Scientist: The target is the PSP1 C-terminal domain of stage 0 sporulation protein YaaT from Bacillus subtilis.

Target sequence: RKVIRVADDRDLLIVEENKQEALSAFDICQKKVIEHGLDMKLVDVEFTFDRNKVIFYFTADGRVDFRELVKDLASIFKTRIELRQI

Starting nanobody, numbered sequentially along the chain: QLQLVESGGGLVQAGGSMRLSCAASRNIGTFSVGWHRQAPGKQRELVAKIIFIAPIYADSVKGRFTISRDNTKNTVYLQMNSLKVEDTAVYYCAAFDRKLQEAYWGQGTQVTVSS

Co-folded model of the target and the binder:
Amino acid sequence: RKVIRVADDRDLLIVEENKQEALSAFDICQKKVIEHGLDMKLVDVEFTFDRNKVIFYFTADGRVDFRELVKDLASIFKTRIELRQI
Amino acid sequence: QLQLVESGGGLVQAGGSMRLSCAASRNIGTFSVGWHRQAPGKQRELVAKIIFIAPIYADSVKGRFTISRDNTKNTVYLQMNSLKVEDTAVYYCAAFDRKLQEAYWGQGTQVTVSS
């Protein structure tokens, strides 16, 4: 069982947590964008490999002041926040 | 090393309520936390978890169970209301350190719901 790196309950929790990480981060950021009344559309989210930063990709027709959004996101995720316009 | 110890399980009549607690041996404020359960002859299944600030529930427990955490006490709770016989299982506390990608499980506490 152990010789071939068979998944155990610990491994299954890790896989599930990683699947939920991006989904949960996207949903949280989307709700915060709405709460702050920002005119931007969240497109995607990416955690860096070392998990020290999360990048939120968005589109917008003009300039958006997201300083308060970044404060909220940093408090929630306990990680460096980058918003990247695409 | 992190230790998780569940408490609060036992026997309860259907329709009743029960609150489970999970005490962590150190600070888990940045961890995902959750509860899973395993009924006899079945696979372990997610009941509820908190990832970041968002609670997530299995469909079978939505509206009846509430997960919460108190980071000042390093404790995770599961409030179970309107209990049904099918909620009978061993309930396991789980914590996930997403930065280190490490998962921790408690030893479980039995919940038995009688009709």

Colleague: All structures and binding outcomes here are computed predictions of the interface, with no experiment behind them.

Scientist: Is the binder's Ala54Glu variant a weaker or stronger partner for the target?

Colleague: Neither, by prediction, so the starting design remains the parent. Neither side chain holds a steady target contact from this CDR2 position. Elsewhere, binder Ala94 picks up target Leu13, while binder Phe52 and Arg98 lose some contacts.

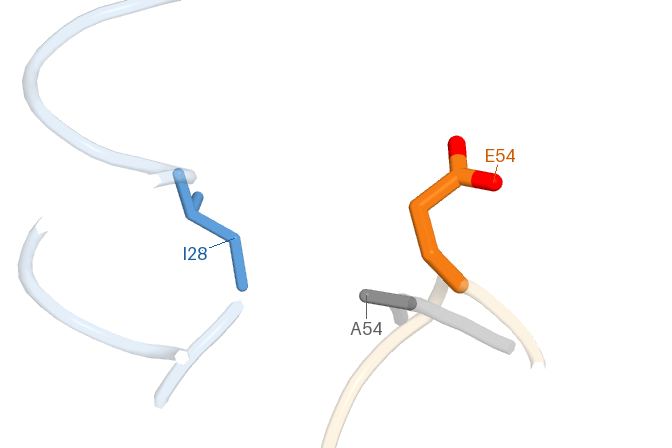
Ala54Glu beside target Ile28, with the old side chain gray, the new one orange and the target blue. Each close-up shows one of several predicted models, with close polar atoms joined by dashes; the text goes by what most predictions agree on, which may be fewer bonds.

Scientist: Would you keep the Arg98Tyr variant or drop it?

Colleague: Keep it; predicted binding improves, and it becomes the parent. In CDR3, the arginine forms a salt bridge with target Glu21 but sits near the like charge of target Arg51. Tyrosine lies against target Glu17, Glu21 and Arg51, with a backbone hydrogen bond to the last. Added packing and less repulsion may outweigh the lost bridge in this setting.

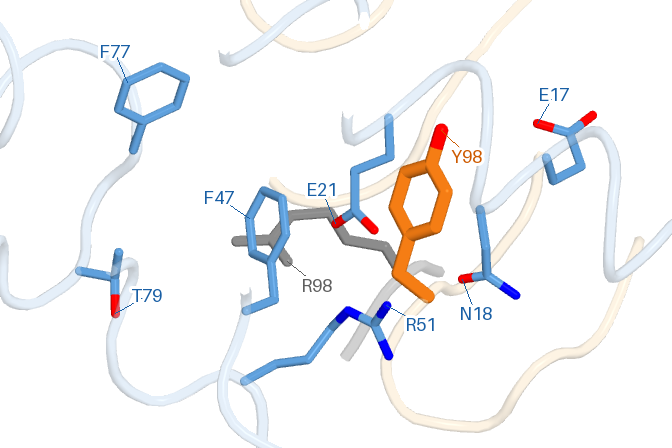
Arg98Tyr with target Glu17, Glu21, Phe47 and Arg51.

Scientist: Can you tell me whether Phe31Asp/Ala54Glu/Tyr98Arg improves or worsens binding?

Colleague: Neither; it is predicted to be neutral, and the parent stays. Binder position 31 has no lasting contact either way. Glu54 reaches target Ile28 but approaches the negative Asp27, while Arg98 regains the bridge to target Glu21 and gives up some of the tyrosine's packing.

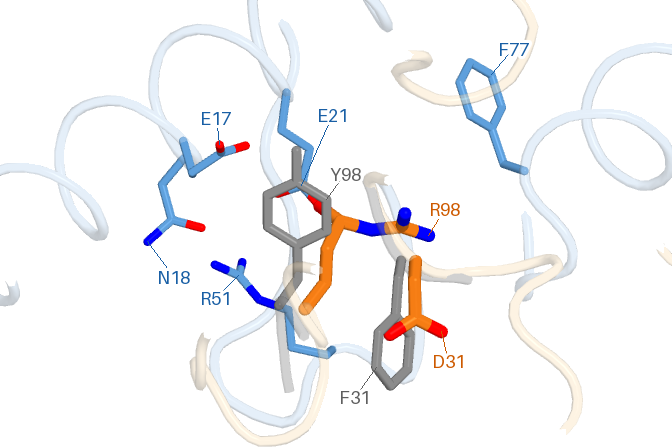
Tyr98Arg and Phe31Asp with target Glu17, Glu21 and Arg51.

Scientist: Does Ile53Phe/Ala54Phe/Phe96Lys make a weaker or stronger partner?

Colleague: Far weaker, the prediction says. In the parent, Ile53 rests on target Ile28 and Ile76, Ala54 grazes Ile28, and Phe96 covers target Ile14 and Glu17. The variant cannot be placed reliably, so crowding in CDR2 or a charge against nonpolar Ile14 are only guesses.

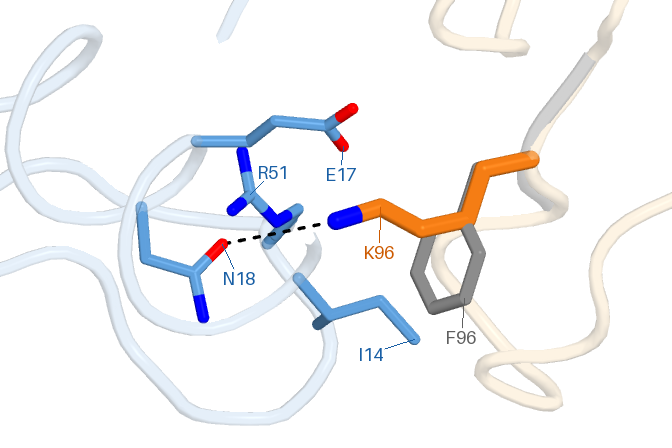
Phe96Lys with target Ile14 and Glu17, the old binder overlaid on the new pose.

Scientist: Would you keep or drop Ile51His/Tyr98His/Lys99Glu?

Colleague: Drop it; modelled binding suffers badly. The parent's Ile51 sits against target Gln20 and Ser24, its Tyr98 against target Glu17, Glu21 and Arg51, and its Lys99 hydrogen-bonds to target Asn52. No dependable bound arrangement emerges after the swaps, and none can be blamed alone.

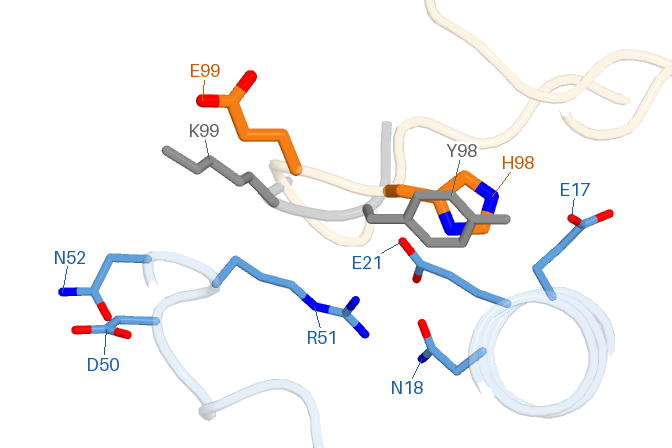
Tyr98His and Lys99Glu with target Glu17, Glu21, Arg51 and Asn52.

Scientist: Does Ser32His improve or worsen binding?

Colleague: It worsens predicted binding, so serine stays. This CDR1 serine hydrogen-bonds to target Glu17, whereas histidine bonds to Glu21. Despite some new contacts elsewhere, binder Ile51 loses target Gln20, and binder Phe52 loses target Ser24 and Ala25. The larger side chain may nudge CDR2 away from the helix.

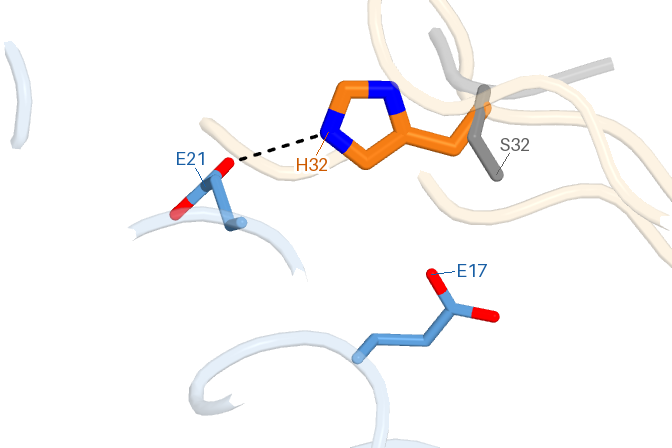
Ser32His with target Glu17 and Glu21.

Scientist: Is Tyr98Arg/Lys99Gly/Gln101Ala a weaker or stronger partner?

Colleague: Much weaker in the model, with no trustworthy placement. The swaps remove the tyrosine ring and the side chains of two residues that hydrogen-bond to target Asn52 and Asn18. Arginine has already been tolerated at 98, so I suspect the other changes, perhaps including a CDR3 loosened by glycine.

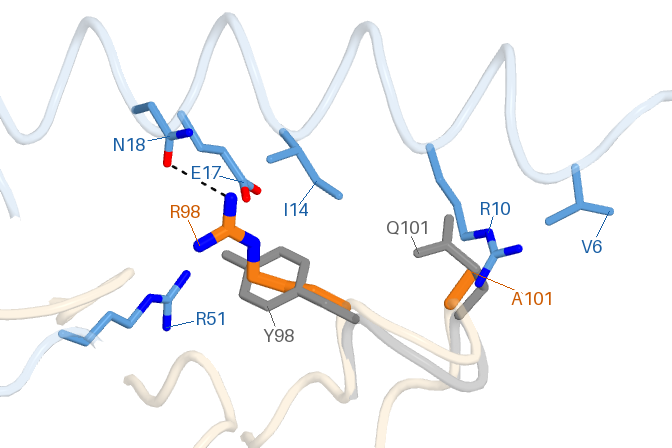
Tyr98Arg and Gln101Ala with target Glu17, Asn18 and Arg51, the old binder overlaid on the new pose.

Scientist: Is Ile51Arg one to keep or drop?

Colleague: Drop it; computed binding falls sharply. Isoleucine fits against target Gln20 and Ser24, while the arginine variant finds no convincing position. A long, charged side chain probably suits this spot less well than a compact, nonpolar one.

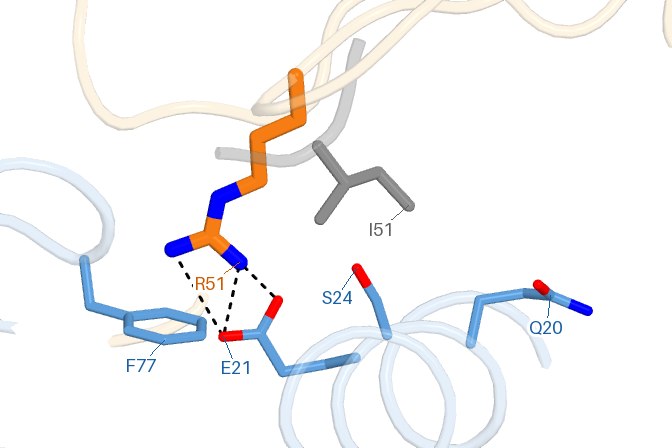
Ile51Arg with target Gln20, Glu21 and Ser24.

Scientist: Can you tell me whether Lys99Tyr helps or hurts binding?

Colleague: Neither; the prediction is about level, so lysine stays. Both residues lean on target Arg51. Tyrosine loses the hydrogen bond to target Asn52, but new contacts, including a salt bridge from binder Glu102 to target Arg10, may compensate.

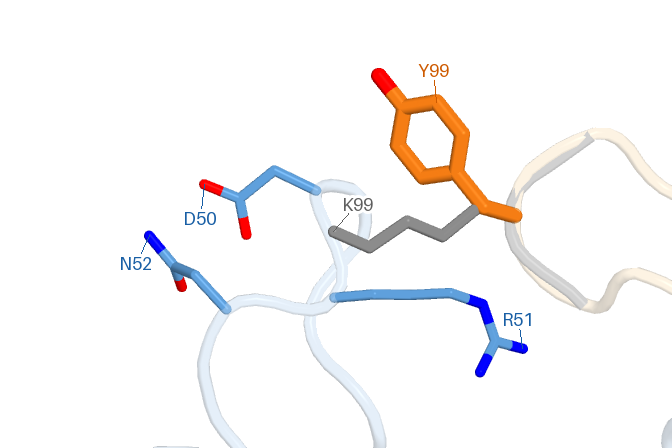
Lys99Tyr with target Asp50, Arg51 and Asn52.

Scientist: Is the Phe52Trp variant a weaker or stronger partner?

Colleague: Weaker, as modelled. Phenylalanine in CDR2 nestles among target Glu21, Ser24, Ala25, Ile28, Phe47 and Phe77. Tryptophan keeps the larger neighbours but loses Ser24 and Ala25, suggesting that its bigger ring cannot settle as closely against the helix.

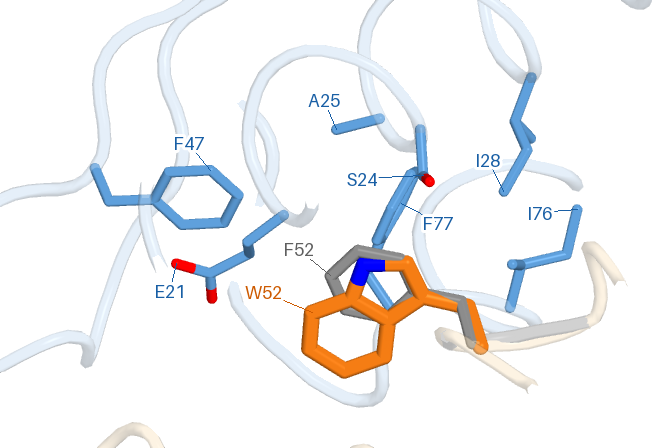
Phe52Trp with target Ser24, Ala25, Ile28, Phe47 and Phe77.

Scientist: Would you keep or drop Ala54Glu alone, now that the parent has Tyr98?

Colleague: Either way; predicted binding hardly shifts, and the parent is unchanged. Alanine only brushes target Ile28. Glutamate rests on it, hydrogen-bonds to target Ser24 and pairs with Lys31. Those gains may be offset by nearby target Asp27 and by CDR3 losing contacts with target Arg51.

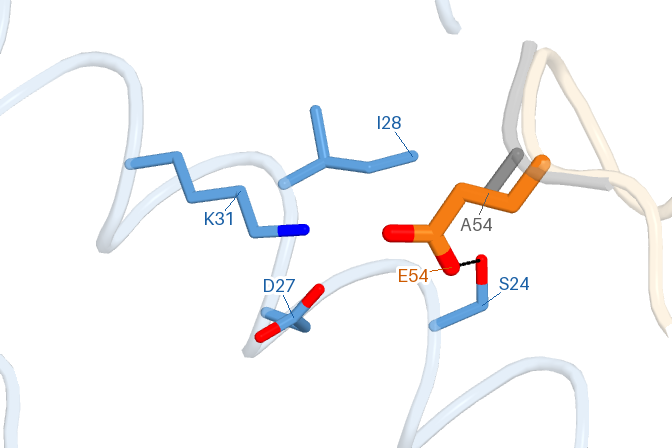
Ala54Glu with target Ser24, Asp27, Ile28 and Lys31.

Scientist: Does Lys49Asn/Phe96Asn/Tyr98Arg improve or worsen binding?

Colleague: Neither; it computes as neutral and is not carried forward. Asn49 keeps lysine's hydrogen bond to target Gln20 but loses its bridge to Glu17. Asn96 trades packing against target Ile14 and Glu17 for a hydrogen bond to Glu17. Arg98 bridges both target Glu17 and Glu21, possibly standing in for the missing lysine charge.

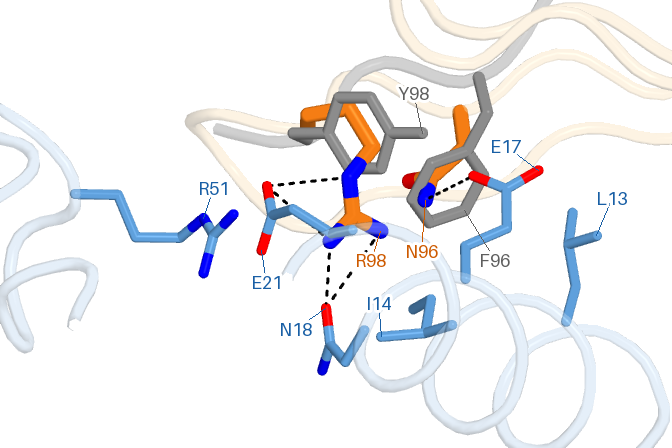
Tyr98Arg and Phe96Asn with target Ile14, Glu17, Asn18 and Glu21.

Scientist: Is Ile51Ser/Ala54Phe/Phe96Arg weaker or stronger?

Colleague: It is expected to be far weaker. It replaces nonpolar side chains lying against target Gln20, Ser24, Ile14 and Glu17, and adds bulk where alanine skims Ile28. Without a reliable bound structure, the contacts cannot say which change matters most.

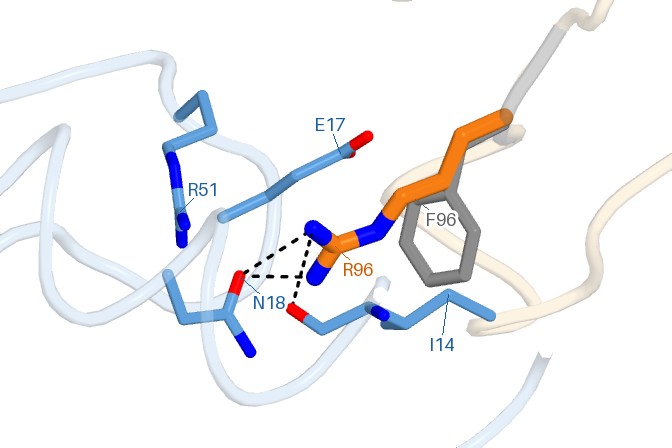
Phe96Arg with target Ile14 and Glu17, the old binder overlaid on the new pose.

Scientist: Would you keep Phe52Leu or drop it?

Colleague: Drop it; predicted binding suffers. Leucine retains most of phenylalanine's neighbours but no longer reaches target Phe47, and binder Tyr98 loses its backbone bond to target Arg51. With tryptophan also worse, this site seems to select for phenylalanine's size and shape.

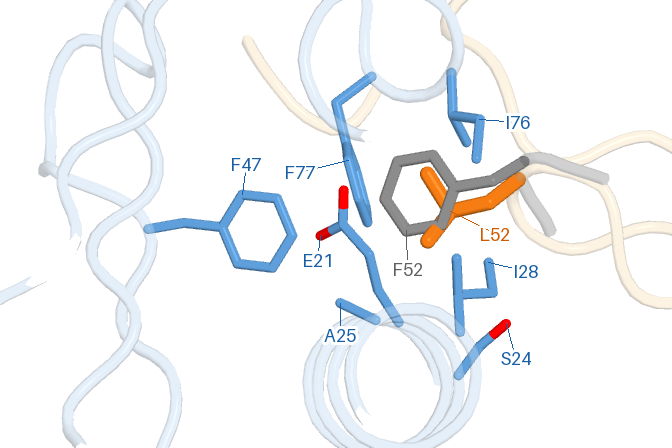
Phe52Leu with target Ala25, Ile28, Phe47 and Phe77.

Scientist: Can you tell me whether Lys49Tyr improves or worsens binding?

Colleague: It worsens it greatly in the prediction, leaving no credible placement. Lysine pairs with target Glu17 and hydrogen-bonds to Gln20. Since asparagine is tolerated here alongside other swaps, charge loss may be only part of the trouble, with the bulky ring adding to it.

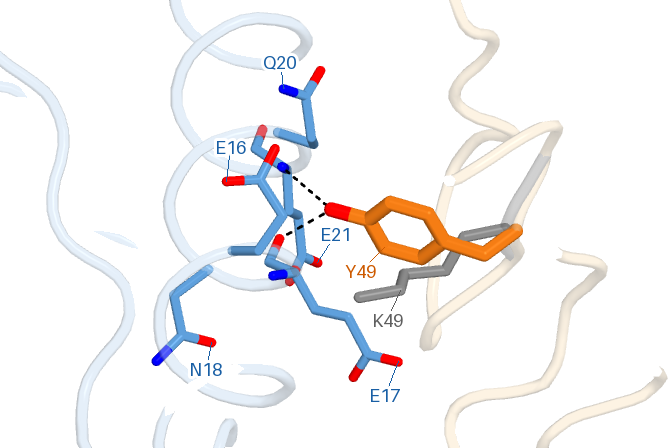
Lys49Tyr with target Glu17 and Gln20, the old binder overlaid on the new pose.

Scientist: Is Ala54Glu/Pro55Ile/Tyr98Arg a weaker or stronger partner?

Colleague: Stronger, by prediction, and all three swaps pass into the parent. Glu54 hydrogen-bonds to target Ser24 and lies against Ile28, though still near Asp27. Arg98 exchanges tyrosine's contacts for a bridge to target Glu21, packing against Phe47 and a hydrogen bond to Thr79. Position 55 has no steady contact before or after. Removing proline might let CDR2 settle differently, but no variant tests that alone.

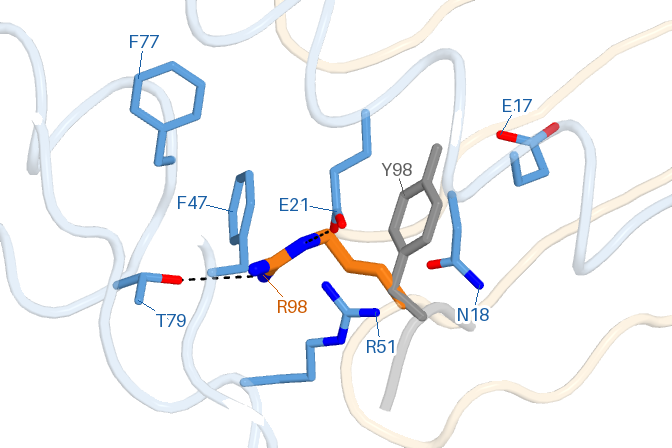
Tyr98Arg with target Glu21, Phe47, Arg51 and Thr79.

Scientist: Would you keep or drop Ile51His on this parent?

Colleague: Drop it; modelled binding suffers heavily. Isoleucine here touches target Gln20 and Glu21, whereas histidine makes no lasting contact. Neighbouring binder Phe52 also loses target Glu21, Ser24 and Ile28, so Ile51 may help seat that ring.

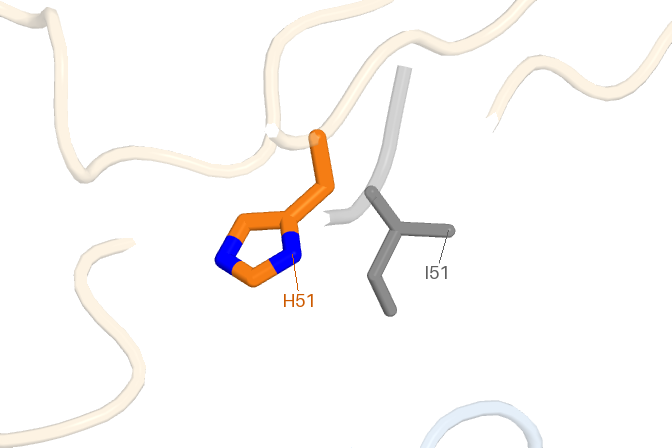
Ile51His, with the old binder overlaid on the new pose.

Scientist: Does Ala103Leu improve or worsen binding?

Colleague: It improves predicted binding and joins the parent. This CDR3 alanine touches target Arg10, Leu13 and Ile14, while leucine lies against Leu13 and Glu17 and may cover that stretch of helix better. Binder Phe96 also gains target Asn18, binder Ser32 switches its hydrogen bond from target Glu17 to Glu21, and framework Arg44 loses its bridge to target Asp9.

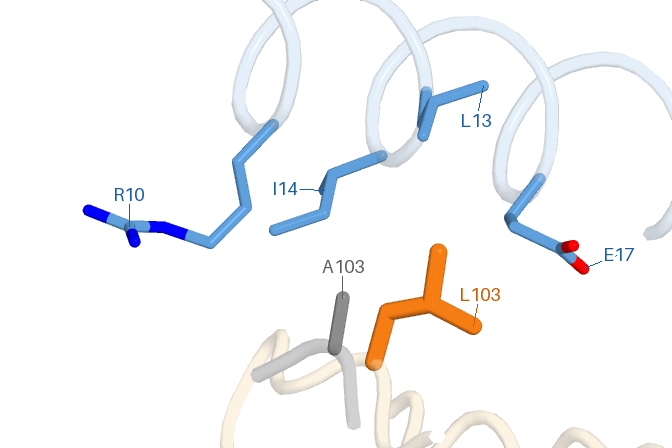
Ala103Leu with target Arg10, Leu13, Ile14 and Glu17.

Scientist: Is Ile55Pro/Asp97Asn/Leu103Ala a weaker or stronger partner?

Colleague: Far weaker, as computed, so the parent stands. Ala103 only skims target Leu13 and lacks leucine's contact with Glu17. Positions 55 and 97 have no steady contacts either way, yet binder Ile51 loses target Ser24 and binder Ile53 loses target Ile28. Undoing two retained swaps could explain the fall, leaving the role of Asp97Asn unknown.

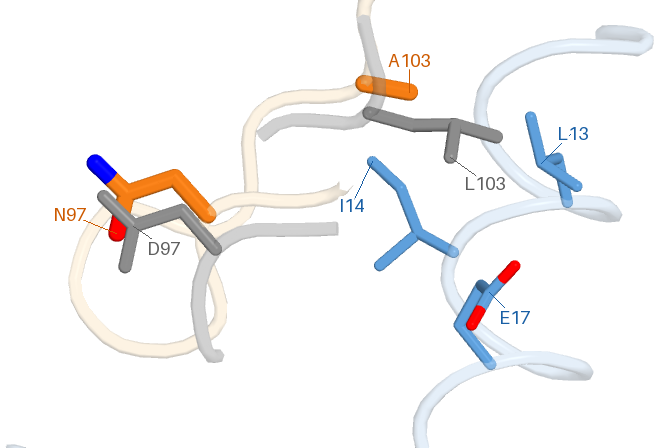
Leu103Ala and Asp97Asn with target Leu13, Ile14 and Glu17.

Scientist: Which design comes out best overall?

Colleague: The one carrying Ala54Glu/Pro55Ile/Ala103Leu, with position 98 back at its original arginine. It is predicted to bind far better than the start, with a confidently modelled interface.

Final sequence: QLQLVESGGGLVQAGGSMRLSCAASRNIGTFSVGWHRQAPGKQRELVAKIIFIEIIYADSVKGRFTISRDNTKNTVYLQMNSLKVEDTAVYYCAAFDRKLQELYWGQGTQVTVSS

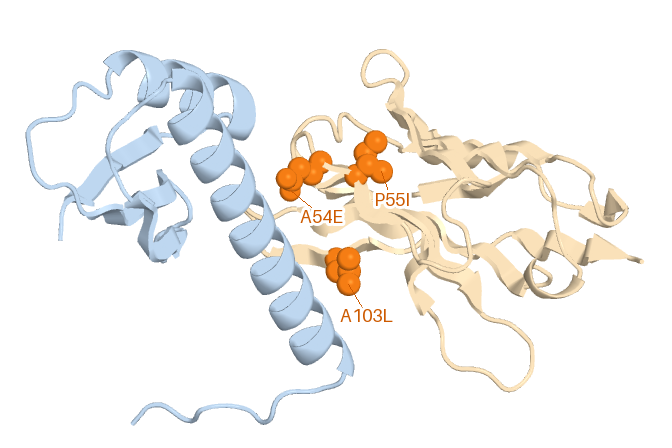
The whole final complex, with the target pale blue, the binder pale orange and side chains that differ from the start as orange spheres.

Scientist: What does this target want from a binder?

Colleague: The predictions favor a closely fitted, nonpolar CDR2: Ile51 against target Gln20, Glu21 and Ser24, Phe52 among target Ala25, Ile28, Phe47 and Phe77, and Ile53 on target Ile28 and Ile76. From CDR3, they favor Phe96 over target Ile14 and leucine at 103 against target Leu13 and Glu17.

Around that packing, they favor partners for the helix's charged and polar groups. Binder Lys49 pairs with target Glu17, binder Ser32 and Arg98 engage target Glu21, and binder Gln101 bonds to target Asn18. Tyrosine also serves at 98, depending on the surrounding sequence. Binder Glu54 reaches target Ser24 and Lys31, but is neutral alone and features in a gain only with Ile55 and Arg98.

They disfavor histidine or arginine at binder position 51, tryptophan or leucine at 52, histidine at 32 and tyrosine at 49. A positive charge at 96 and phenylalanine at 54 are also suspect, though they appear only together and alongside other swaps.